The target is the PqqD family peptide modification chaperone from Paenibacillus macerans.

Target sequence: MSNICKKIKSPCHKVQDDLYLVLSPVGNMVALNESLYFIWDNCNGRKSSHDMAVKLYDLCTNKHEININQMESDIDDAIVSLLEDQLIVRV

Starting binder sequence: NLDLKEIRERARKYYRELGGEDEELFDRVVDAVIEYVGGSVSQETLIKIIEATLKDIVEFLKEEANN

Predicted starting complex, target first:
């Protein structure tokens, strides 16, 4: 069963490289690095963790050193974190 | 070296000019930016980052209220 989520519309500001601040719906300021921001922004209610892993893999320059199954697992962990921060919902 | 009182006072003036009224939210935003960025940029840059963050939040809240 795919872990498909949708981002909750929230104000977000890129403060500097590798740092975004998002105001969650419950009023918490959440810091996201570039990877978490990418995952949050790509949660559109239609993409699985695998779909996002494929997209990230295509962007990498050293593909030979990357295990896509591990990348998918890391994305699943990120989704748990984003759910805990109330920045996404399961669909 | 950062003058936190001046930073907060300048940011608060800007927030109120934007129409911001939620002082608890204001404090939360300012505290978060200082926590993550304070000490790594000049005081003027830190104030600009705080102001941009507040602007994005206020604009979001205005759009939500109008729709």
């Amino acid at each position: 069963m795919s872990n498909i989520c949708k981002k909750i519309k929230s104000p977000c500001h890129k403060v500097q490289d590798d740092l975004y601040l998002v105001l969650s719906p419950v009023g918490n300021m959440v810091a996201l690095n570039e990877s978490l921001y990418f995952i949050w922004d790509n949660c559109n209610g239609r993409k699985s963790s695998h779909d996002m892993a494929v997209k990230l893999y295509d962007l990498c320059t050293n593909k030979h050193e990357i295990n896509i199954n591990q990348m998918e697992s890391d994305i699943d962990d990120a989704i748990v974190s984003l759910l805990e921060d109330q920045l996404i919902v399961r669909v | 070296n950062l003058d936190l009182k001046e930073i907060r006072e300048r940011a608060r003036k800007y927030y109120r000019e934007l129409g911001g009224e939620d002082e608890e939210l204001f404090d939360r935003v300012v505290d978060a930016v200082i926590e993550y960025v304070g000490g790594s940029v000049s005081q003027e840059t830190l104030i600009k980052i705080i102001e941009a963050t507040l602007k994005d939040i206020v604009e979001f809240l205005k759009e939500e209220a109008n729709n």

Every gain, loss and neutral result below, like every structure, is computed rather than measured.

## Design 1: Y36N

Problem: What happens when Y36N puts a small amide in place of an aromatic ring on the binder's second helix?

Solution: The result is a predicted gain, and Y36N joins the parent sequence. Y36 lies against target L21 and A31, whereas N36 meets target L19, and binder I57 gains contact with target M29. A smaller polar side chain may let the helices settle better against the target's strands.

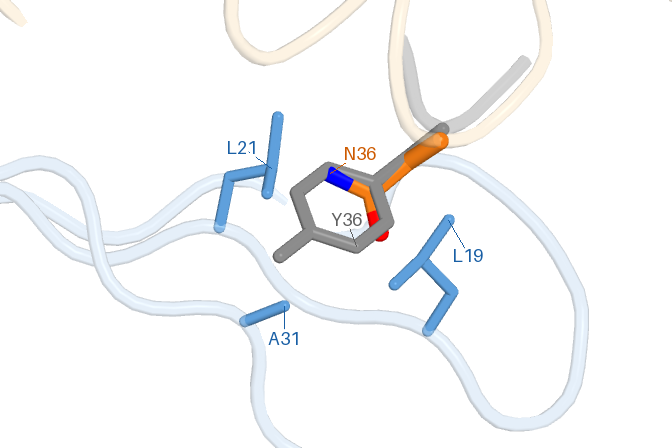
Y36N, with the old side chain in gray, the new one in orange, and target L19, L21 and A31 in blue. Only one of the repeated predictions is pictured each time, with dashes for its possible hydrogen bonds; the text counts only contacts that most of the models share.

## Design 2: D31N

Problem: Does removing a negative charge from helix 2 with D31N matter?

Solution: The predicted effect is neutral, and D31 stays. Neither the acid nor the amide keeps a lasting contact with the target, which probably explains the indifference.

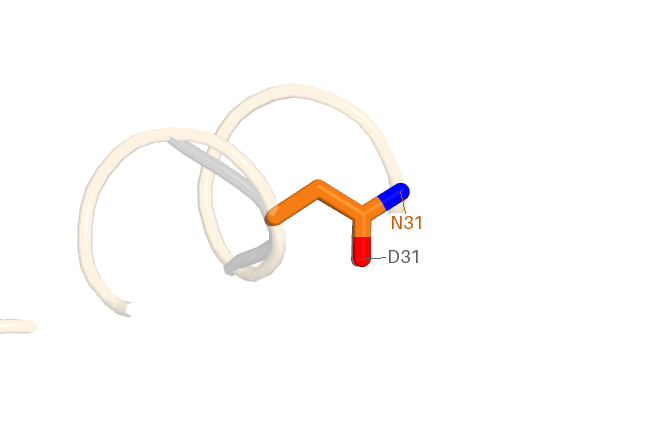
D31N, with no target residue near enough to be drawn.

## Design 3: E9R

Problem: How does E9R, a charge reversal on the binder's first helix, fare?

Solution: It scores level with the parent sequence and is set aside. Binder position 9 forms no persistent contact with the target, whichever charge it carries.

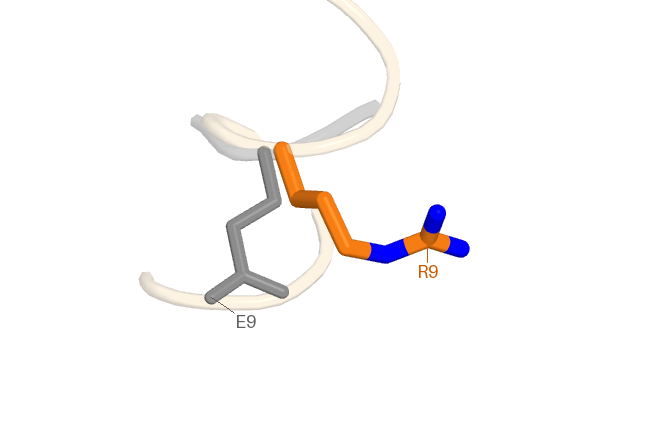
E9R, with no target residue within drawing range.

## Design 4: D56T

Problem: What follows when D56T trades a carboxylate for a hydroxyl and a methyl on the binder's third helix?

Solution: This design outperforms the parent sequence in silico, and D56T is carried forward. Both residues rest against target H13 and hydrogen-bond to it, so the contacts alone do not explain the gain. One possibility is that neutral threonine sheds its water more cheaply than aspartate while keeping the bond.

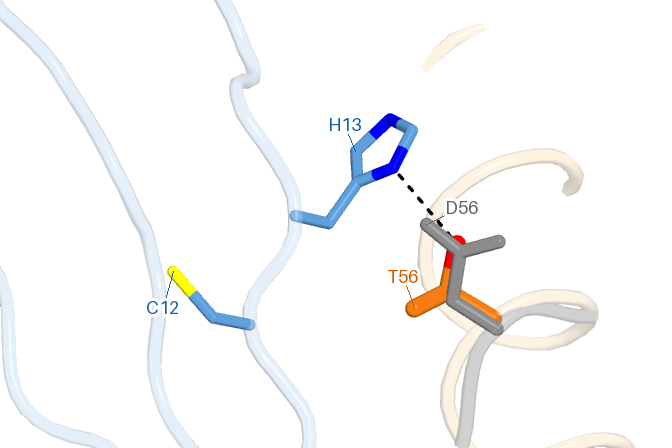
D56T beside target C12 and H13.

## Design 5: V29Q

Problem: What does V29Q, a longer and polar side chain on helix 2, do to the complex?

Solution: It brings a large predicted loss, and V29 stays. Valine sits against target M29, but the glutamine variant cannot be placed reliably on the target, so its contacts are unknown. A plausible cause is that the amide enters a hydrophobic spot without hydrogen-bond partners.

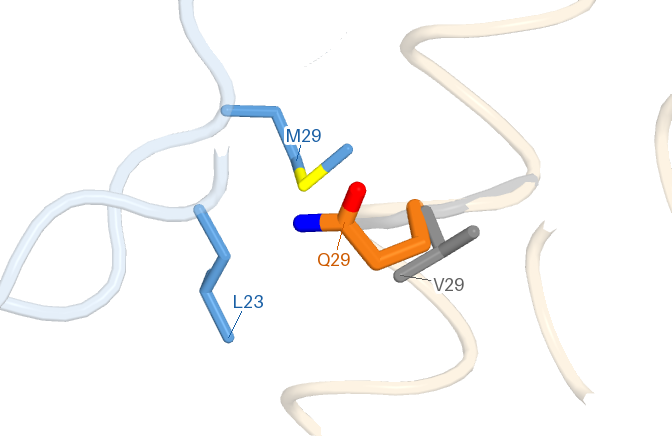
V29Q laid onto the pose of the parent sequence, with target L23 and M29.

## Design 6: I49V

Problem: Does shortening a helix 3 side chain by one carbon with I49V make a difference?

Solution: No clear change is predicted, so I49 remains. Valine touches target V15 just as isoleucine does. A hydrogen bond also appears between binder S40 and target Q16, without a net benefit.

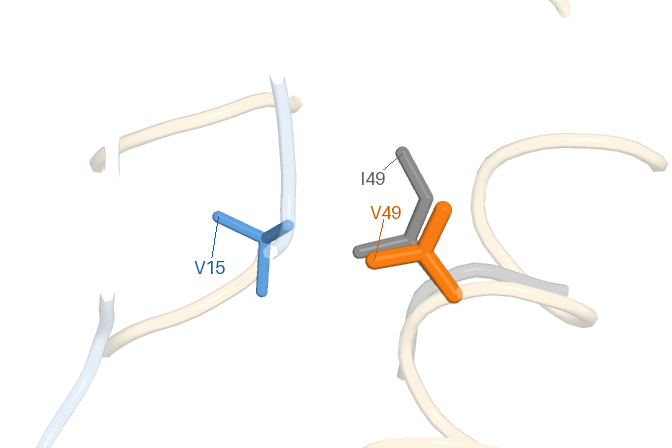
I49V next to target V15.

## Design 7: A32V

Problem: How does the interface respond when A32V adds hydrophobic bulk to helix 2?

Solution: The design scores far below the parent sequence, and A32 is retained. Alanine nestles against target M29, while valine reaches target L21 as well. Binder R28 gains contact with target M29, but binder V33 loses target L21 and binder T53 loses target H13. The branched side chain may act as a wedge, making its own contacts at the expense of the surrounding fit.

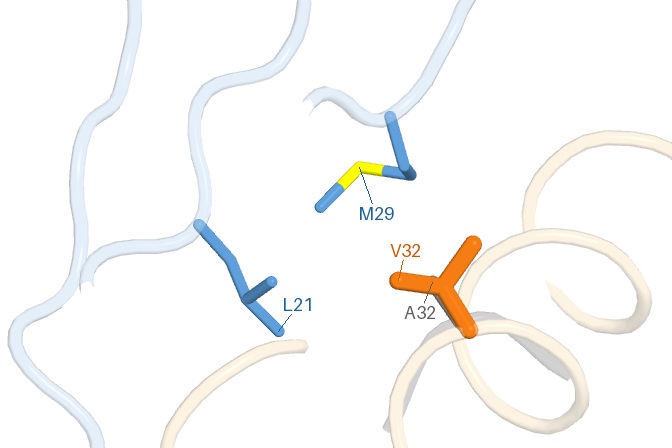
A32V with target L21 and M29.

## Design 8: T53V

Problem: What comes of T53V, which swaps a hydroxyl for a methyl on helix 3?

Solution: The edit is predicted to stabilize the complex and enters the parent sequence. Both residues lean on target H13, and the gain comes even though binder V33 loses touch with target L21. Since the two side chains are nearly the same shape, the likely reason is that a nonpolar group is easier to bury here than a hydroxyl.

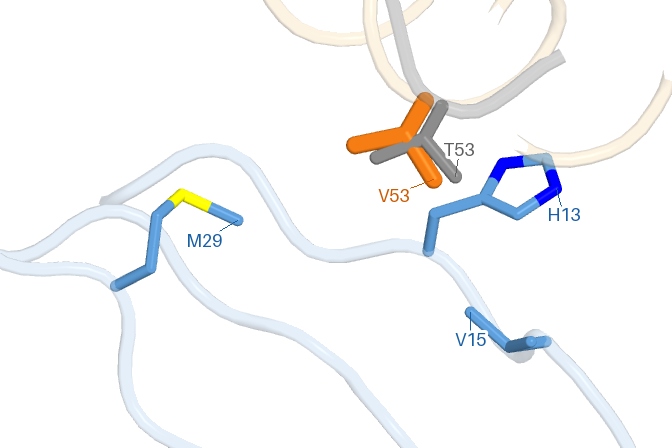
T53V among target H13, V15 and M29.

## Design 9: E64Q

Problem: What is the effect of E64Q, which removes a charge near the end of helix 3?

Solution: The design ties with the parent sequence in silico, and E64 stays. Glutamate forms a salt bridge with target K9, while glutamine has no stable partner on the target. The bridge appears to add little, as is common for ion pairs exposed to water.

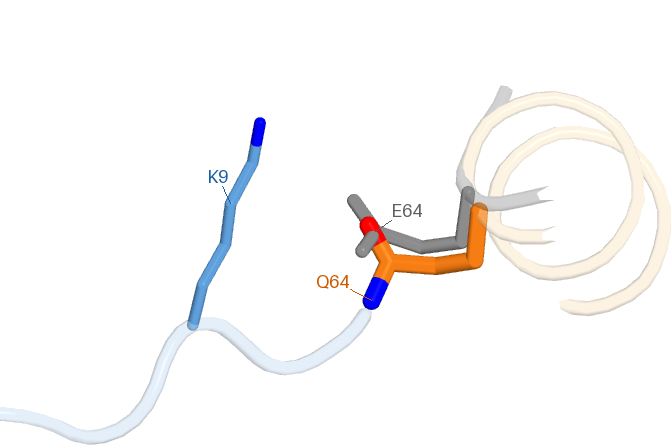
E64Q and target K9.

## Design 10: S40T

Problem: Does S40T, an extra methyl in the loop between helices 2 and 3, change anything?

Solution: The prediction is essentially unchanged, and the edit is not kept. Serine and threonine both only graze target Q16. Binder V37 loses its contact with that glutamine at no evident cost, suggesting that this part of the interface contributes little.

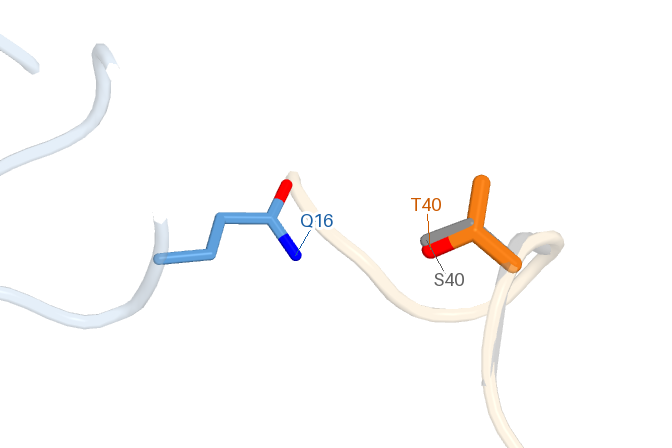
S40T near target Q16.

## Design 11: R28F

Problem: What happens when R28F replaces a flexible, charged side chain on helix 2 with an aromatic ring?

Solution: The predicted effect is negative, so R28 remains. Arginine hydrogen-bonds to the backbone of target G27. Phenylalanine instead lies across target G27, N28 and M29, and binder L25 loses target L23. Other contacts appear: binder N36 with target L21, binder T56 with target P11, and a hydrogen bond from binder S40 to target Q16. These apparently cannot make up for the lost backbone bond and leucine contact.

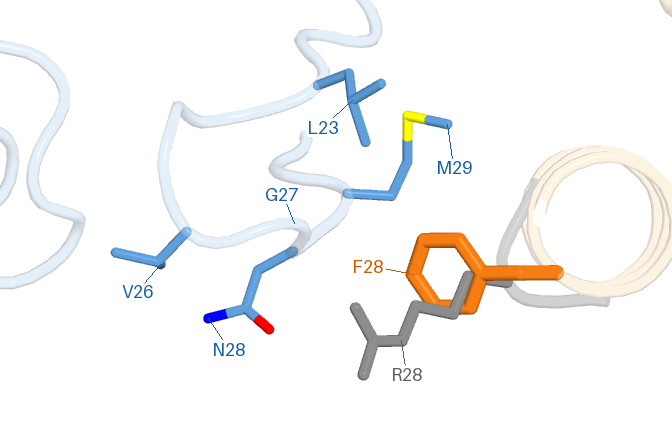
R28F with target L23, V26, G27, N28 and M29.

## Design 12: R28K

Problem: How does lysine compare at the same position, in R28K?

Solution: It scores on a par with the parent sequence, which keeps R28. Lysine preserves the hydrogen bond to the backbone of target G27. Together with R28F, this suggests that the site suits a long, positively charged donor, with no special need for arginine.

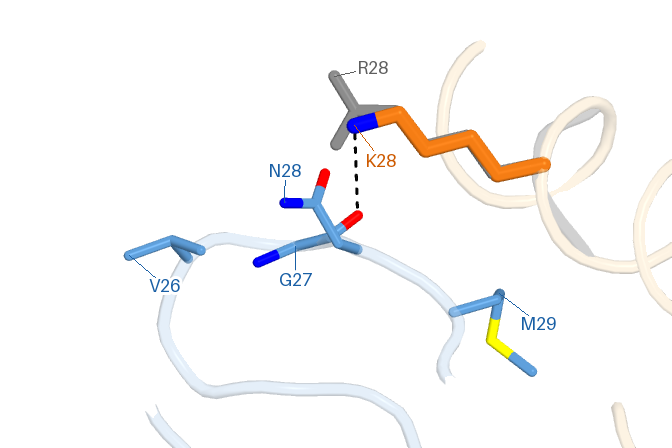
R28K alongside target V26, G27, N28 and M29.

## Design 13: F60T

Problem: What results from F60T, a small polar residue in place of a ring on helix 3?

Solution: The design underperforms in silico, and F60 is retained. Phenylalanine spans K9, S10 and P11 in a target loop, whereas threonine reaches only P11. Binder L61 picks up target P11, but binder V37 loses target Q16, and the salt bridge from binder E64 to target K9 disappears. The broad ring probably covers this loop in a way that threonine cannot.

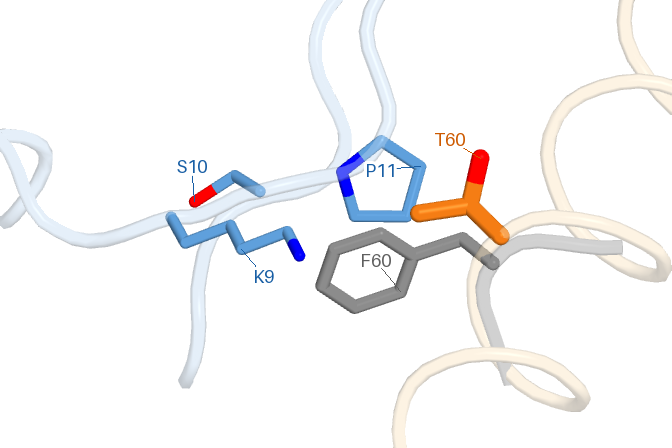
F60T beside target K9, S10 and P11.

## Design 14: V29I

Problem: What does one more carbon on helix 2 do in V29I?

Solution: Neither a gain nor a loss is predicted, and V29 stays. Isoleucine only brushes target M29, which valine contacts more fully, while binder V33 regains target L21. Set beside V29Q, this suggests that hydrophobic character matters more here than exact size.

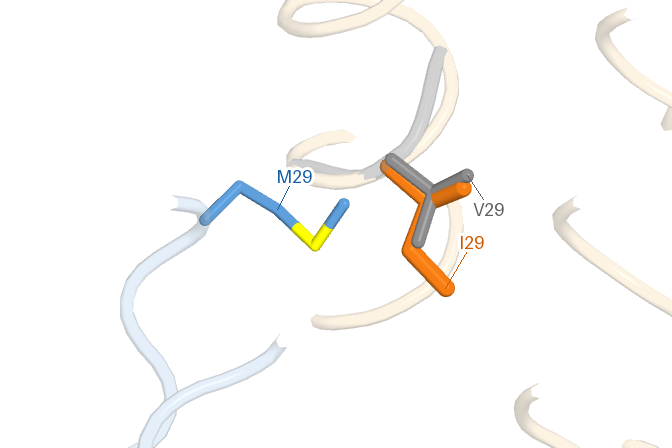
V29I next to target M29.

## Design 15: N36E

Problem: How does N36E, which adds a negative charge to helix 2, turn out?

Solution: Its predicted effect is neutral, so N36 remains. In the current parent sequence, N36 merely skims target Q16, L19, L21 and A31. Glutamate settles against target L19 and A31, while binder V37 loses target Q16. With two polar residues performing alike, the earlier gain may owe more to removing tyrosine than to anything specific about asparagine.

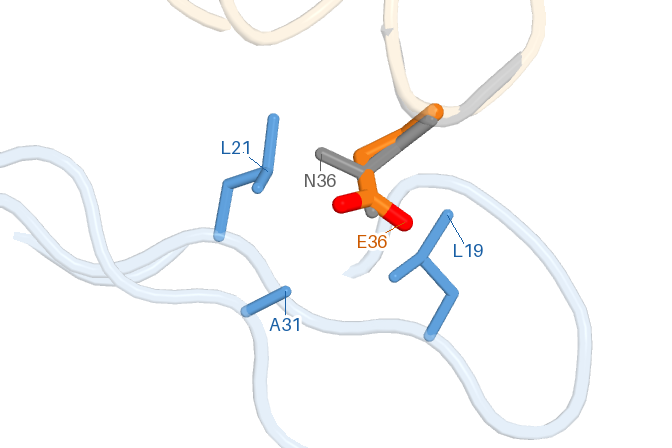
N36E with target L19, L21 and A31.

## Design 16: I49M

Problem: Does I49M, a flexible and unbranched side chain on helix 3, alter the outcome?

Solution: The design matches the parent sequence in silico and is not adopted. Methionine keeps the contact that isoleucine makes with target V15, which seems to accept hydrophobic partners of several shapes.

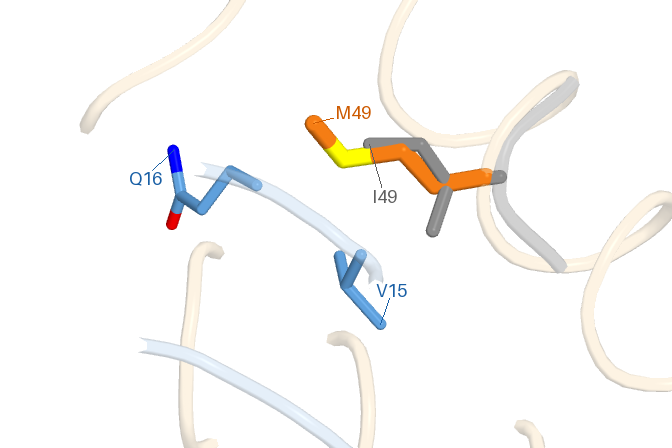
I49M near target V15 and Q16.

## Design 17: A52L

Problem: What follows when A52L enlarges a small side chain on helix 3?

Solution: The edit is predicted to destabilize the complex, and A52 stays. Alanine fits against target H13, yet the larger leucine hardly touches it. Binder V33 and N36 gain contact with target L21, and binder S40 hydrogen-bonds to target Q16. The added bulk may shift the binder out of a better fit around the histidine.

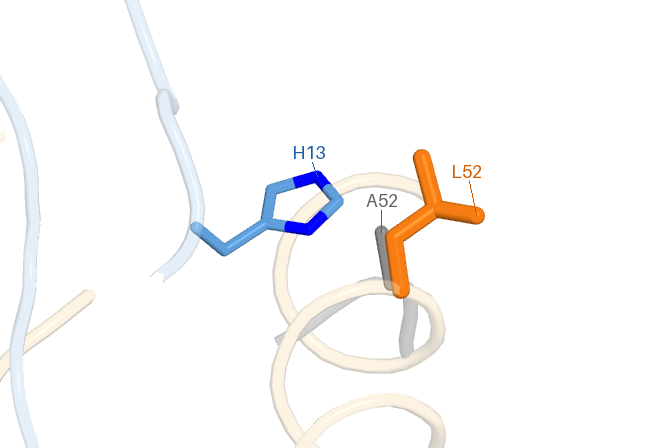
A52L beside target H13.

## Design 18: I49V

Problem: How does I49V on helix 3 behave now that the parent sequence includes T53V?

Solution: It again scores about even, and I49 is kept. Either residue meets target V15. Binder V37 gains contact with V15 too, and binder S40 hydrogen-bonds to target Q16, but the extra contacts yield no predicted gain.

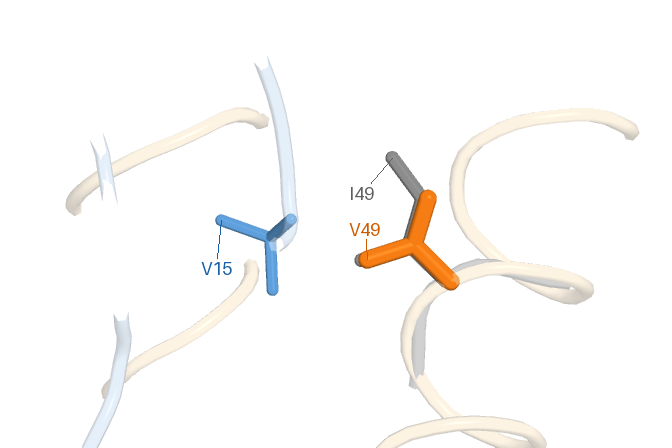
I49V with target V15.

## The resulting binder

The best design combines Y36N+D56T+T53V. It scores far above the starting binder, and its interface is predicted with confidence.

Final binder sequence: NLDLKEIRERARKYYRELGGEDEELFDRVVDAVIENVGGSVSQETLIKIIEAVLKTIVEFLKEEANN

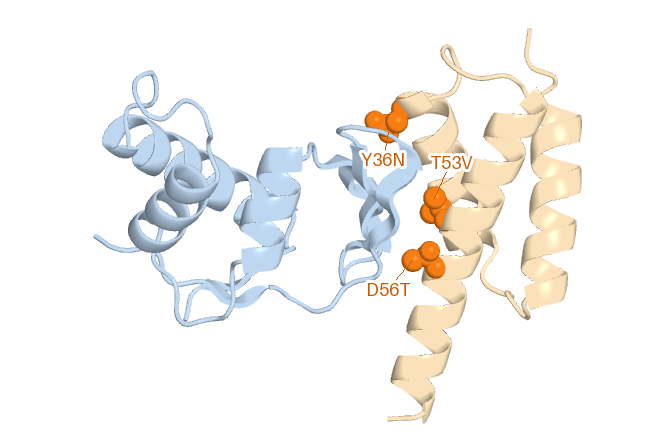
The whole final complex, with the target in pale blue, the binder in pale orange, and the side chains that differ from the start as orange spheres.

## What this target wants from a binder

The predictions favor a close, largely nonpolar fit of helices 2 and 3 against the target's strands. Around target H13, they favor a small residue at binder position 52, valine over threonine at 53, and a neutral hydrogen-bonding threonine at 56. Around target M29, they favor valine or isoleucine at binder position 29 and alanine at 32. Binder L25 and I57 extend this surface onto target L23, though neither is tested by an edit.

On either side of that patch, the predictions favor phenylalanine at binder position 60 over the target's K9 to P11 loop, arginine or lysine at 28 for the backbone of target G27, and asparagine or glutamate at 36. Binder position 49 accepts isoleucine, valine or methionine, and the edits tried at 9, 31, 40 and 64 make little difference.

The binder changes to avoid, by these predictions, are a polar side chain at 29 and added bulk at 32 above all, followed by bulk at 52, an aromatic ring in place of the donor at 28, and a small polar residue at 60.